# Side-chain recognition between a minibinder and a diphthamide synthase domain-containing protein

The surface covered on the target, a diphthamide synthase domain-containing protein, comprised two helices, a strand and neighboring loops, with charged side chains set among nonpolar ones. The binder was a helical miniprotein of 92 residues.

Target sequence: MRGVAFFSGGKDGLYAVYLAENMGIRVDQLLILKTSIGVSPHWENVDAIRKIAMSMNRSLLFFDMAKGTEALAHFVSKLGVDYVIAGDVHLEDHKIWVENLAKDANVKALEPLWGRDSEELAREMLEVGLKWAIIAVDKEKLPRDALGYTFESQEDLDNFLALYDVDPLGEYGEFHTVVLESPLFEMNFSLRIVDIKESGRYYWVKFDLREKSL

Starting binder sequence: SVLFIIVNIVFYIEKGNVDEEILAMMLDELDEAVKEEENPLIIKLASLLKQYTKGEVSADDLIDVVDEIWKNADDDQRMILIHIRMLLEQLR

Predicted structure:
């Protein structure tokens, strides 16, 4: 069985790949959706996301959503996969969207994180060796100073949750992340913040990933 | 960067079951990226990759250019070139 996974470089999509492969689904292809013209955090950080995909030995595919959802379903139908995989936990509208896309592409939808407790998942991710950093924060939910906060241990998670009253995974858009370390990586990274930006509801960082060496 | 797009195309080809429409979309992305590229050897590698997809050149022809780019590549480029070369070795 083979799959394609929606991917942004964040912890949820990456962990969804990890769990899918533990179920016996080979995920060789990662898919980024290009959603808009103009300034976009993932466009300005796309080279960092490409570094992650290379460290995972996975193909990184791009699809321009200006072509529409029907064209996306056609694209997915041609990948030679049995599953489309996403890292949704609680966002029912997005899960329904993924399910409808899978139906139109004549593949199955897989949401390995769906319905799980957010804190339990965050602890599980840390336990298997995922480490991640915050790269975008909702201005109304988190301070600008939370940018670059790195989750490397259960203590880091405990400290974060003691300071902030937000979903532990940022599932409702409170924050976005990039994975720095993972059991799926051939090489691990450290975060180097290049600039701090503001657009729409978010403060976010332009960043680079540096190979972690001693 | 053009080298990142090249590695993705070579990886797609190496895995097999190549769909012509998907490959054409990936090659169009490569063509757009090449417009901003200044390194003539990277431009040459992109052109040879297109010829390779048509059966006009060999994986060895691409490897020779990869090895030439390597000589003056920075650390980030060398990381990408290692992956490209490894994949091309599997296509020989």
């Amino acid at each position: 069985m083979r799959g394609v996974a929606f991917f942004s470089g964040g912890k949820d999509g990456l962990y969804a790949v990890y769990l899918a492969e533990n179920m016996g689904i080979r995920v060789d292809q990662l898919l980024i959706l290009k959603t808009s013209i103009g300034v976009s955090p993932h466009w300005e950080n796309v080279d960092a996301i490409r570094k992650i995909a290379m460290s995972m030995n996975r193909s990184l595919l791009f699809f321009d959503m200006a072509k529409g959802t029907e064209a996306l379903a056609h694209f997915v139908s041609k990948l030679g996969v049995d599953y489309v995989i996403a890292g949704d936990v609680h966002l029912e509208d997005h899960k329904i969207w993924v399910e409808n896309l899978a139906k139109d592409a004549n593949v199955k939808a897989l949401e390995p994180l769906w319905g799980r407790d957010s804190e339990e998942l965050a602890r599980e991710m840390l336990e298997v060796g995922l480490k991640w950093a915050i790269i975008a924060v909702d201005k109304e939910k988190l301070p600008r100073d939370a940018l670059g906060y790195t989750f490397e241990s259960q203590e880091d998670l405990d400290n974060f949750l003691a300071l902030y009253d937000v979903d532990p995974l940022g599932e409702y858009g409170e924050f976005h992340t990039v994975v720095l370390e993972s059991p799926l990586f051939e090489m691990n990274f450290s975060l180097r913040i290049v600039d701090i930006k503001e657009s729409g509801r978010y403060y976010w960082v332009k960043f680079d990933l540096r190979e972690k060496s001693l | 960067s053009v080298l990142f797009i090249i590695v993705n195309i070579v990886f797609y080809i190496e895995k097999g079951n190549v769909d012509e429409e998907i490959l054409a979309m990936m090659l169009d992305e490569l063509d757009e990226a090449v417009k901003e590229e200044e390194n003539p050897l990277i431009i040459k590698l992109a052109s040879l990759l297109k010829q390779y997809t048509k059966g006009e050149v060999s994986a060895d022809d691409l490897i020779d250019v990869v090895d030439e780019i390597w000589k003056n590549a920075d650390d980030d480029q060398r990381m990408i070139l290692i992956h490209i070369r490894m994949l091309l070795e599997q296509l020989r």

No variant was made or assayed; all structures and binding effects were computed. Each variant was built on the running best, and its substitutions were carried forward only where stated.

## I22Y

Binder I22, in helix 2, rested against target F75, K78 and L79. The predicted effect of I22Y on binding was neutral. Tyrosine kept F75, exchanged the other partners for target L61 and F62, and hydrogen-bonded to the F62 backbone, while binder M25 lost its contact with F75. Gains and losses apparently balanced.

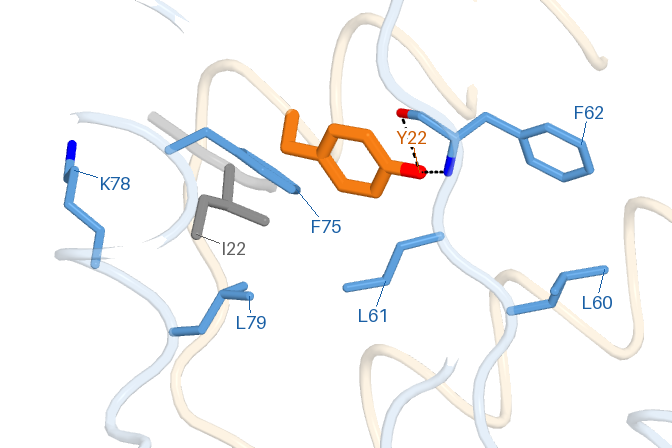
I22Y near target L61, F62, F75, K78 and L79, with the old side chain gray, the new one orange and target residues blue. Each close-up shows one of several predicted models, with close polar atoms joined by dashes; the description keeps to bonds found in a majority of the models.

## I22W

Tryptophan replaced the same isoleucine beside target F75, K78 and L79. Versus the running best, I22W was predicted to bind worse. The complex could not be modelled reliably, so excessive bulk remained only a possible explanation.

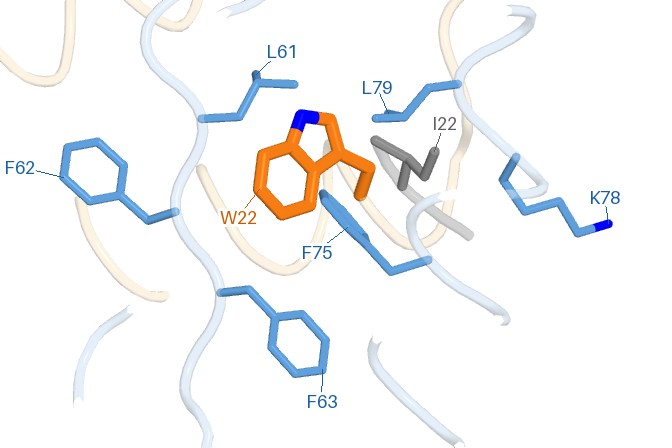
I22W near target L61, F62, F75, K78 and L79.

## E21D

Binder E21, in helix 2, formed a hydrogen bond with target H74 and a salt bridge with K78. The E21D variant was expected to bind about as strongly as the running best. The shorter aspartate kept only the salt bridge, suggesting that the hydrogen bond contributed little.

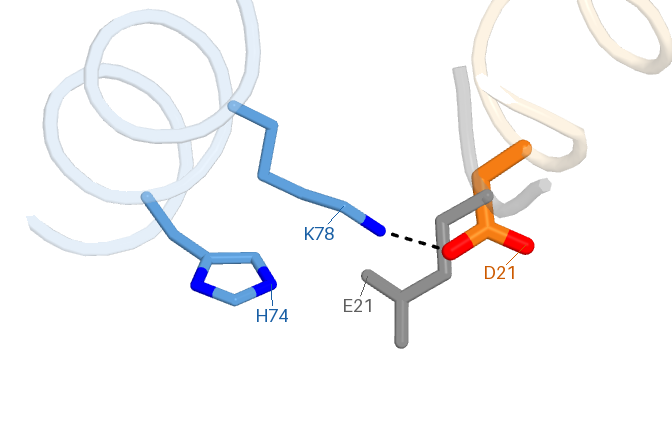
E21D beside target H74 and K78.

## E29K and I80A

Binder E29, in helix 2, paired with target R50, while I80, in helix 5, touched target M54. Swapped into the running best, E29K and I80A impaired predicted binding. No dependable binding geometry emerged. Charge repulsion and lost nonpolar contact were both plausible causes, but could not be separated.

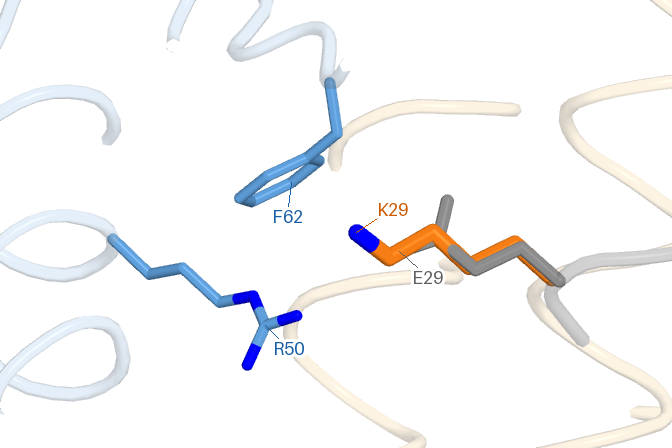
E29K beside target R50 and F62.

## F4L

Binder F4, in helix 1, lay against a target helix at D47, R50, K51 and M54. The computed effect of F4L was strongly favorable, and this variant became the running best.

Leucine touched the same residues, but contacts changed elsewhere. The binder's S1 backbone gained a hydrogen bond to target D47, its I5 met target R50, and its E29 met target F62, while its D19 lost packing against target K78. The smaller, nonaromatic side chain probably let helix 1 seat more comfortably.

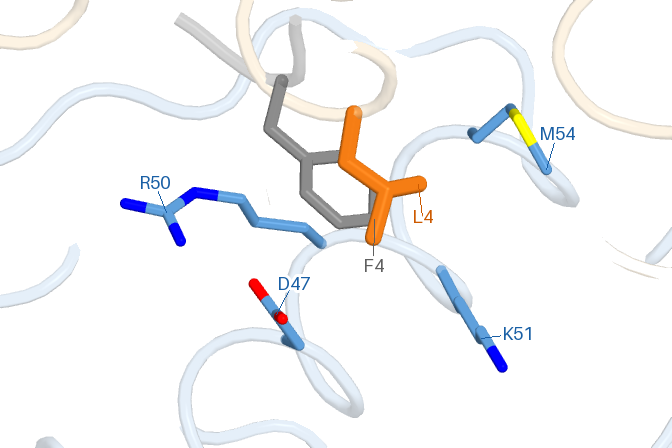
F4L among target D47, R50, K51 and M54.

## M26W

Binder M26, in helix 2, only grazed target L60 and L61. Versus the running best, M26W was predicted to bind far worse. Tryptophan packed against L61, which did not explain the loss. Its rigid rings may have needed more room than flexible methionine.

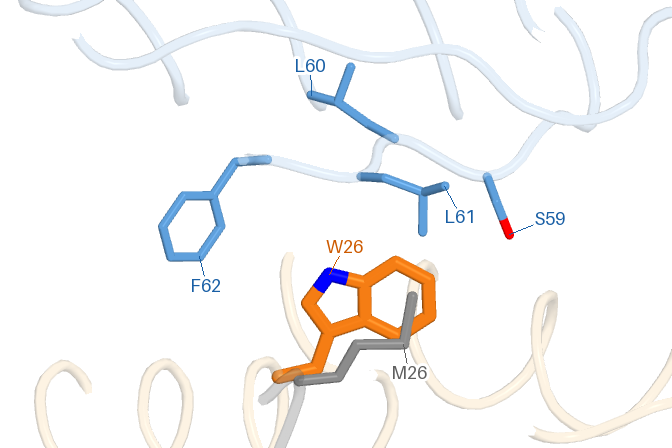
M26W beside target S59, L60, L61 and F62.

## I5V and D76K

Binder I5, in helix 1, touched target R50, and D76, in helix 5, formed a salt bridge with target K51. The variant carrying I5V and D76K was expected to bind more weakly than the running best. Valine still reached R50. Lysine traded the K51 bridge for one with target D208, but approached the positive target R210. That exchange may have been costly, although this variant isolated neither substitution.

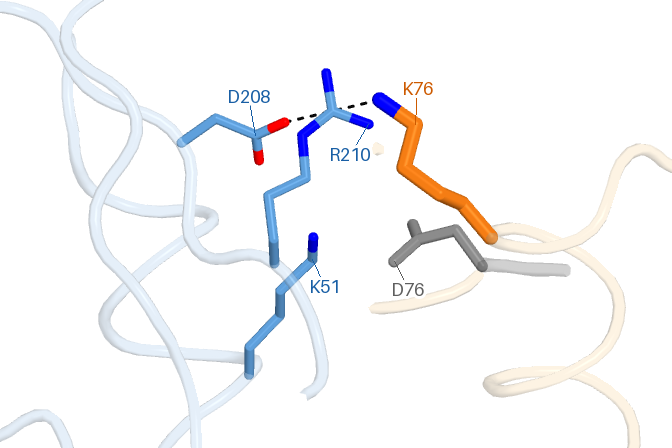
D76K among target K51, D208 and R210.

## N8M and K15N

In binder helix 1, N8 hydrogen-bonded to the target's L60 backbone, and K15 paired with target D28 near the like-charged R26. Introducing N8M and K15N left predicted binding essentially unaltered.

Methionine lost the hydrogen bond but spread across target R50, A53, M54, S59 and L60. Asparagine replaced the salt bridge with a hydrogen bond to the D28 backbone. Broader packing and reduced repulsion may have offset the lost polar interactions.

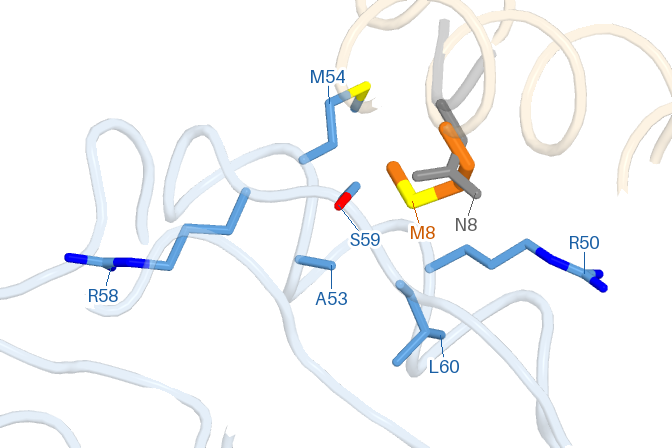
N8M among target R50, A53, M54, S59 and L60.

## I82R and Q90K

Neither I82 nor Q90, in binder helix 5, touched the target consistently. The predicted effect of I82R with Q90K was favorable, and both joined F4L in the running best. Arginine formed a salt bridge with target E211, lysine found no regular partner, and binder L4 lost contact with target M54. The bridge offered a plausible explanation, but neither substitution was examined alone.

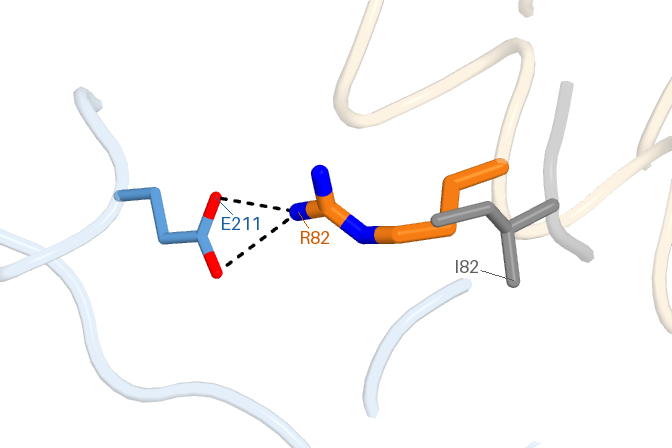
I82R beside target E211.

## L4F

Binder L4 now rested on target D47, R50 and K51. Versus the running best, the reversion L4F was predicted to bind far worse. Phenylalanine kept those partners, but binder I5, E29 and M79 lost contact with target R50, F62 and E211, respectively. Again the ring seemed to disturb the fit beyond its immediate neighbors.

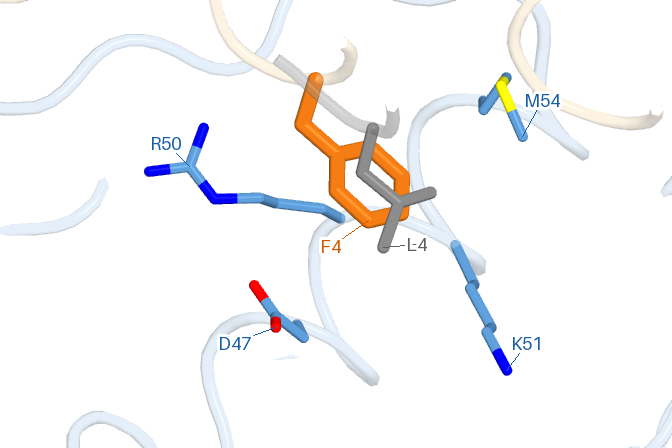
L4F among target D47, R50, K51 and M54.

## I5V

Binder I5, against target R50, was this time shortened on its own. The I5V variant was expected to bind about as strongly as the running best. Valine preserved the contact, so the extra carbon appeared dispensable. This pointed to D76K as the likelier liability in the earlier pair.

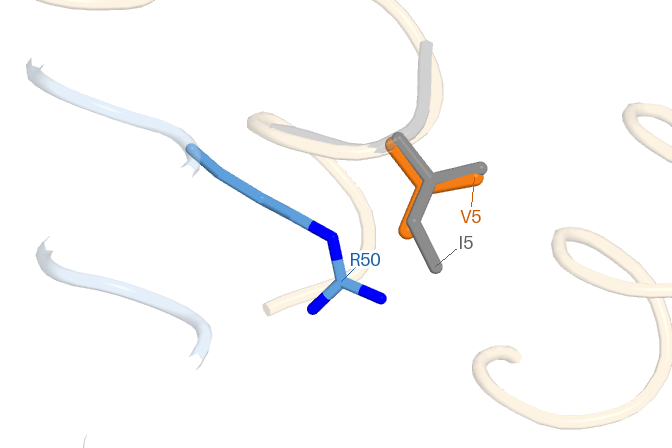
I5V beside target R50.

## E29R

Binder E29 formed a salt bridge with target R50 and touched F62. Swapped into the running best, E29R severely impaired predicted binding. Arginine retained the F62 contact but put a positive charge beside R50. Turning attraction into repulsion was the likely cause, consistent with the earlier variant containing E29K.

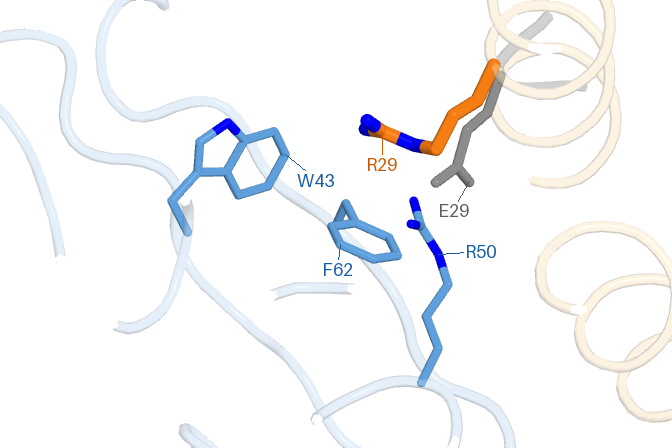
E29R near target W43, R50 and F62.

## F11R

Binder F11, in helix 1, covered target N57, R58 and S59, where a loop entered a strand. The computed effect of F11R was neutral. Arginine touched N57 and R58 and hydrogen-bonded to N57, perhaps compensating for the lost S59 contact.

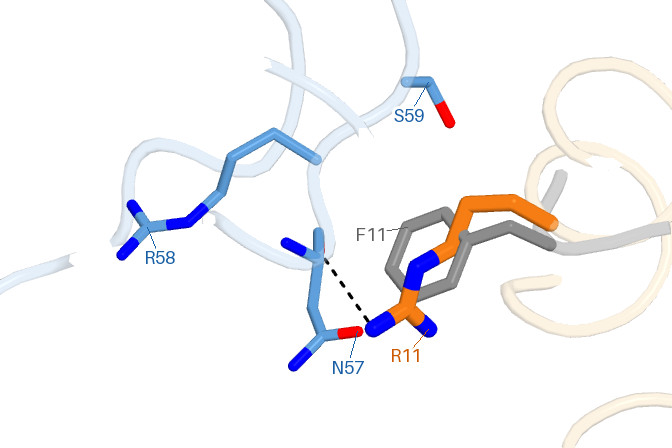
F11R beside target N57, R58 and S59.

## F11I

Isoleucine replaced the same ring over target N57, R58 and S59. Versus the running best, F11I was predicted to bind better, and it was carried forward.

Isoleucine kept these partners. Binder Y12 now reached target S59, binder K15 hydrogen-bonded to the target's N57 backbone, and binder H83 touched N57, although binder E29 left target F62. A compact, branched side chain probably let its neighbors approach the loop.

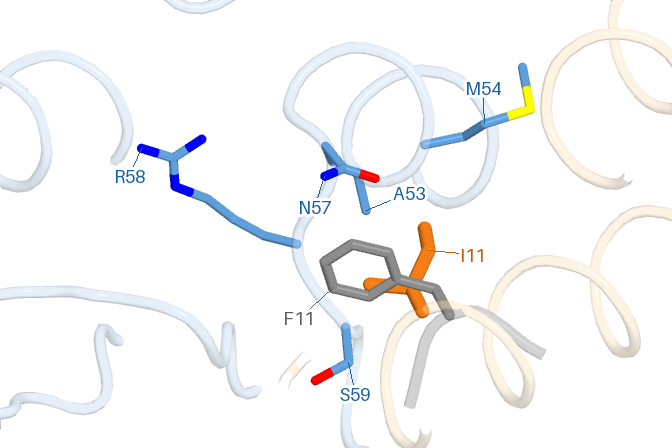
F11I near target M54, N57, R58 and S59.

## L4Y and K15P

Binder L4 touched target D47, R50 and K51, while binder K15 engaged target D28 and N57. The variant carrying L4Y and K15P was expected to bind far more weakly than the running best.

Tyrosine kept leucine's partners, but proline made no lasting contact, and binder S1, I22 and M79 lost interactions with the target. Aromatic bulk, loss of the lysine's bonds and proline's tendency to disrupt helices could each have contributed.

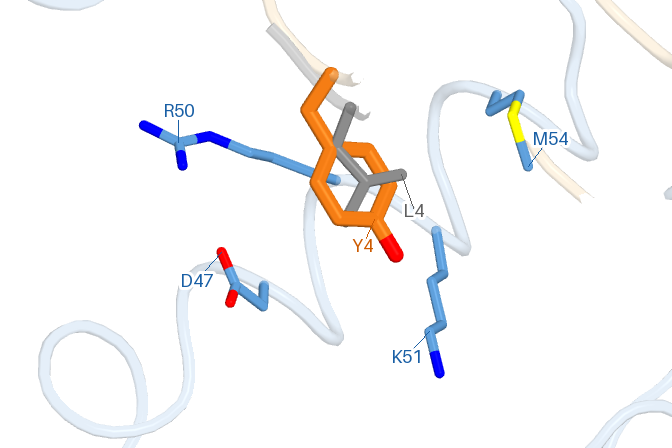
L4Y among target D47, R50, K51 and M54.

## I11V

Binder I11 lay across target N57, R58 and S59. Introducing I11V did not appreciably alter predicted binding. Valine kept R58 and S59 but no longer reached N57, suggesting that either β-branched residue suited this position.

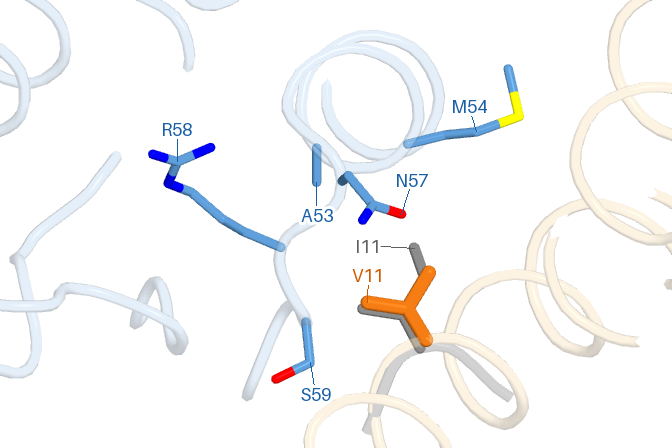
I11V near target M54, N57, R58 and S59.

## M25D

Binder M25, in helix 2, leaned on target F75. The predicted effect of M25D was neutral. Aspartate had no consistent target partner, so the methionine contact probably added little.

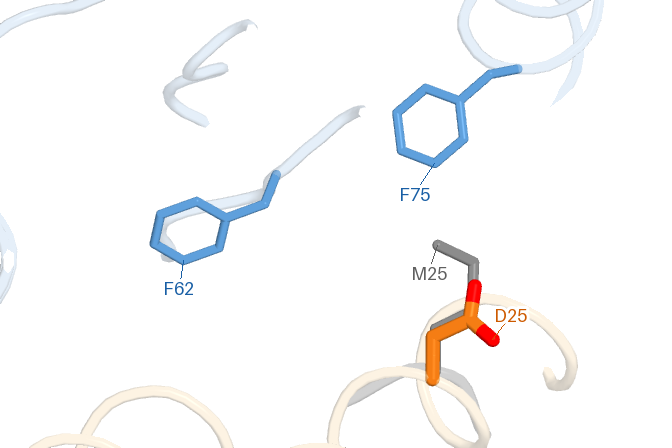
M25D near target F62 and F75.

## What the predictions favored

The best design carried F4L, F11I, I82R and Q90K. It was predicted to bind far better than the start, and its interface was modelled with confidence.

Final binder sequence: SVLLIIVNIVIYIEKGNVDEEILAMMLDELDEAVKEEENPLIIKLASLLKQYTKGEVSADDLIDVVDEIWKNADDDQRMILRHIRMLLEKLR

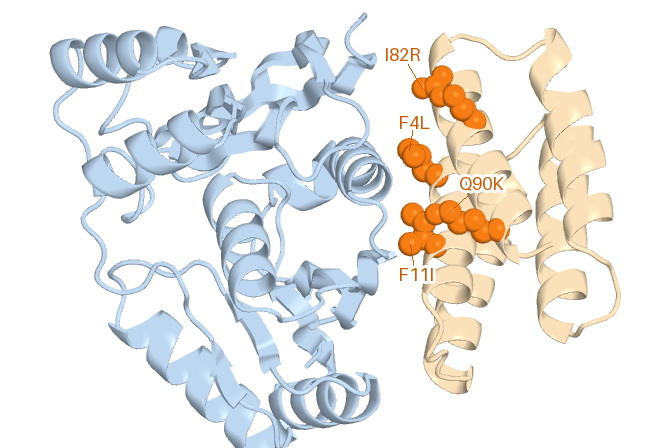
The final complex, with the target pale blue, the binder pale orange and side chains that differ from the start as orange spheres.

The predictions favored compact aliphatic side chains on binder helix 1: leucine at position 4, against target D47, R50 and K51, and isoleucine or valine at position 11, beside target R58 and S59. Binder I22 on target F75 and L79, and binder M79 and I80 on target M54, supplied further nonpolar contact.

They also favored complementary charges, most clearly an acid at binder position 29 facing target R50. An acid at 76 facing target K51 and arginine at 82 facing target E211 had less direct support, from paired substitutions. Binder positions 5, 21 and 25 tolerated the changes tried.

The choices to avoid, by these predictions, were phenylalanine at binder position 4, tryptophan at 22 or 26, positive charge at 29 and probably 76, and L4Y combined with K15P.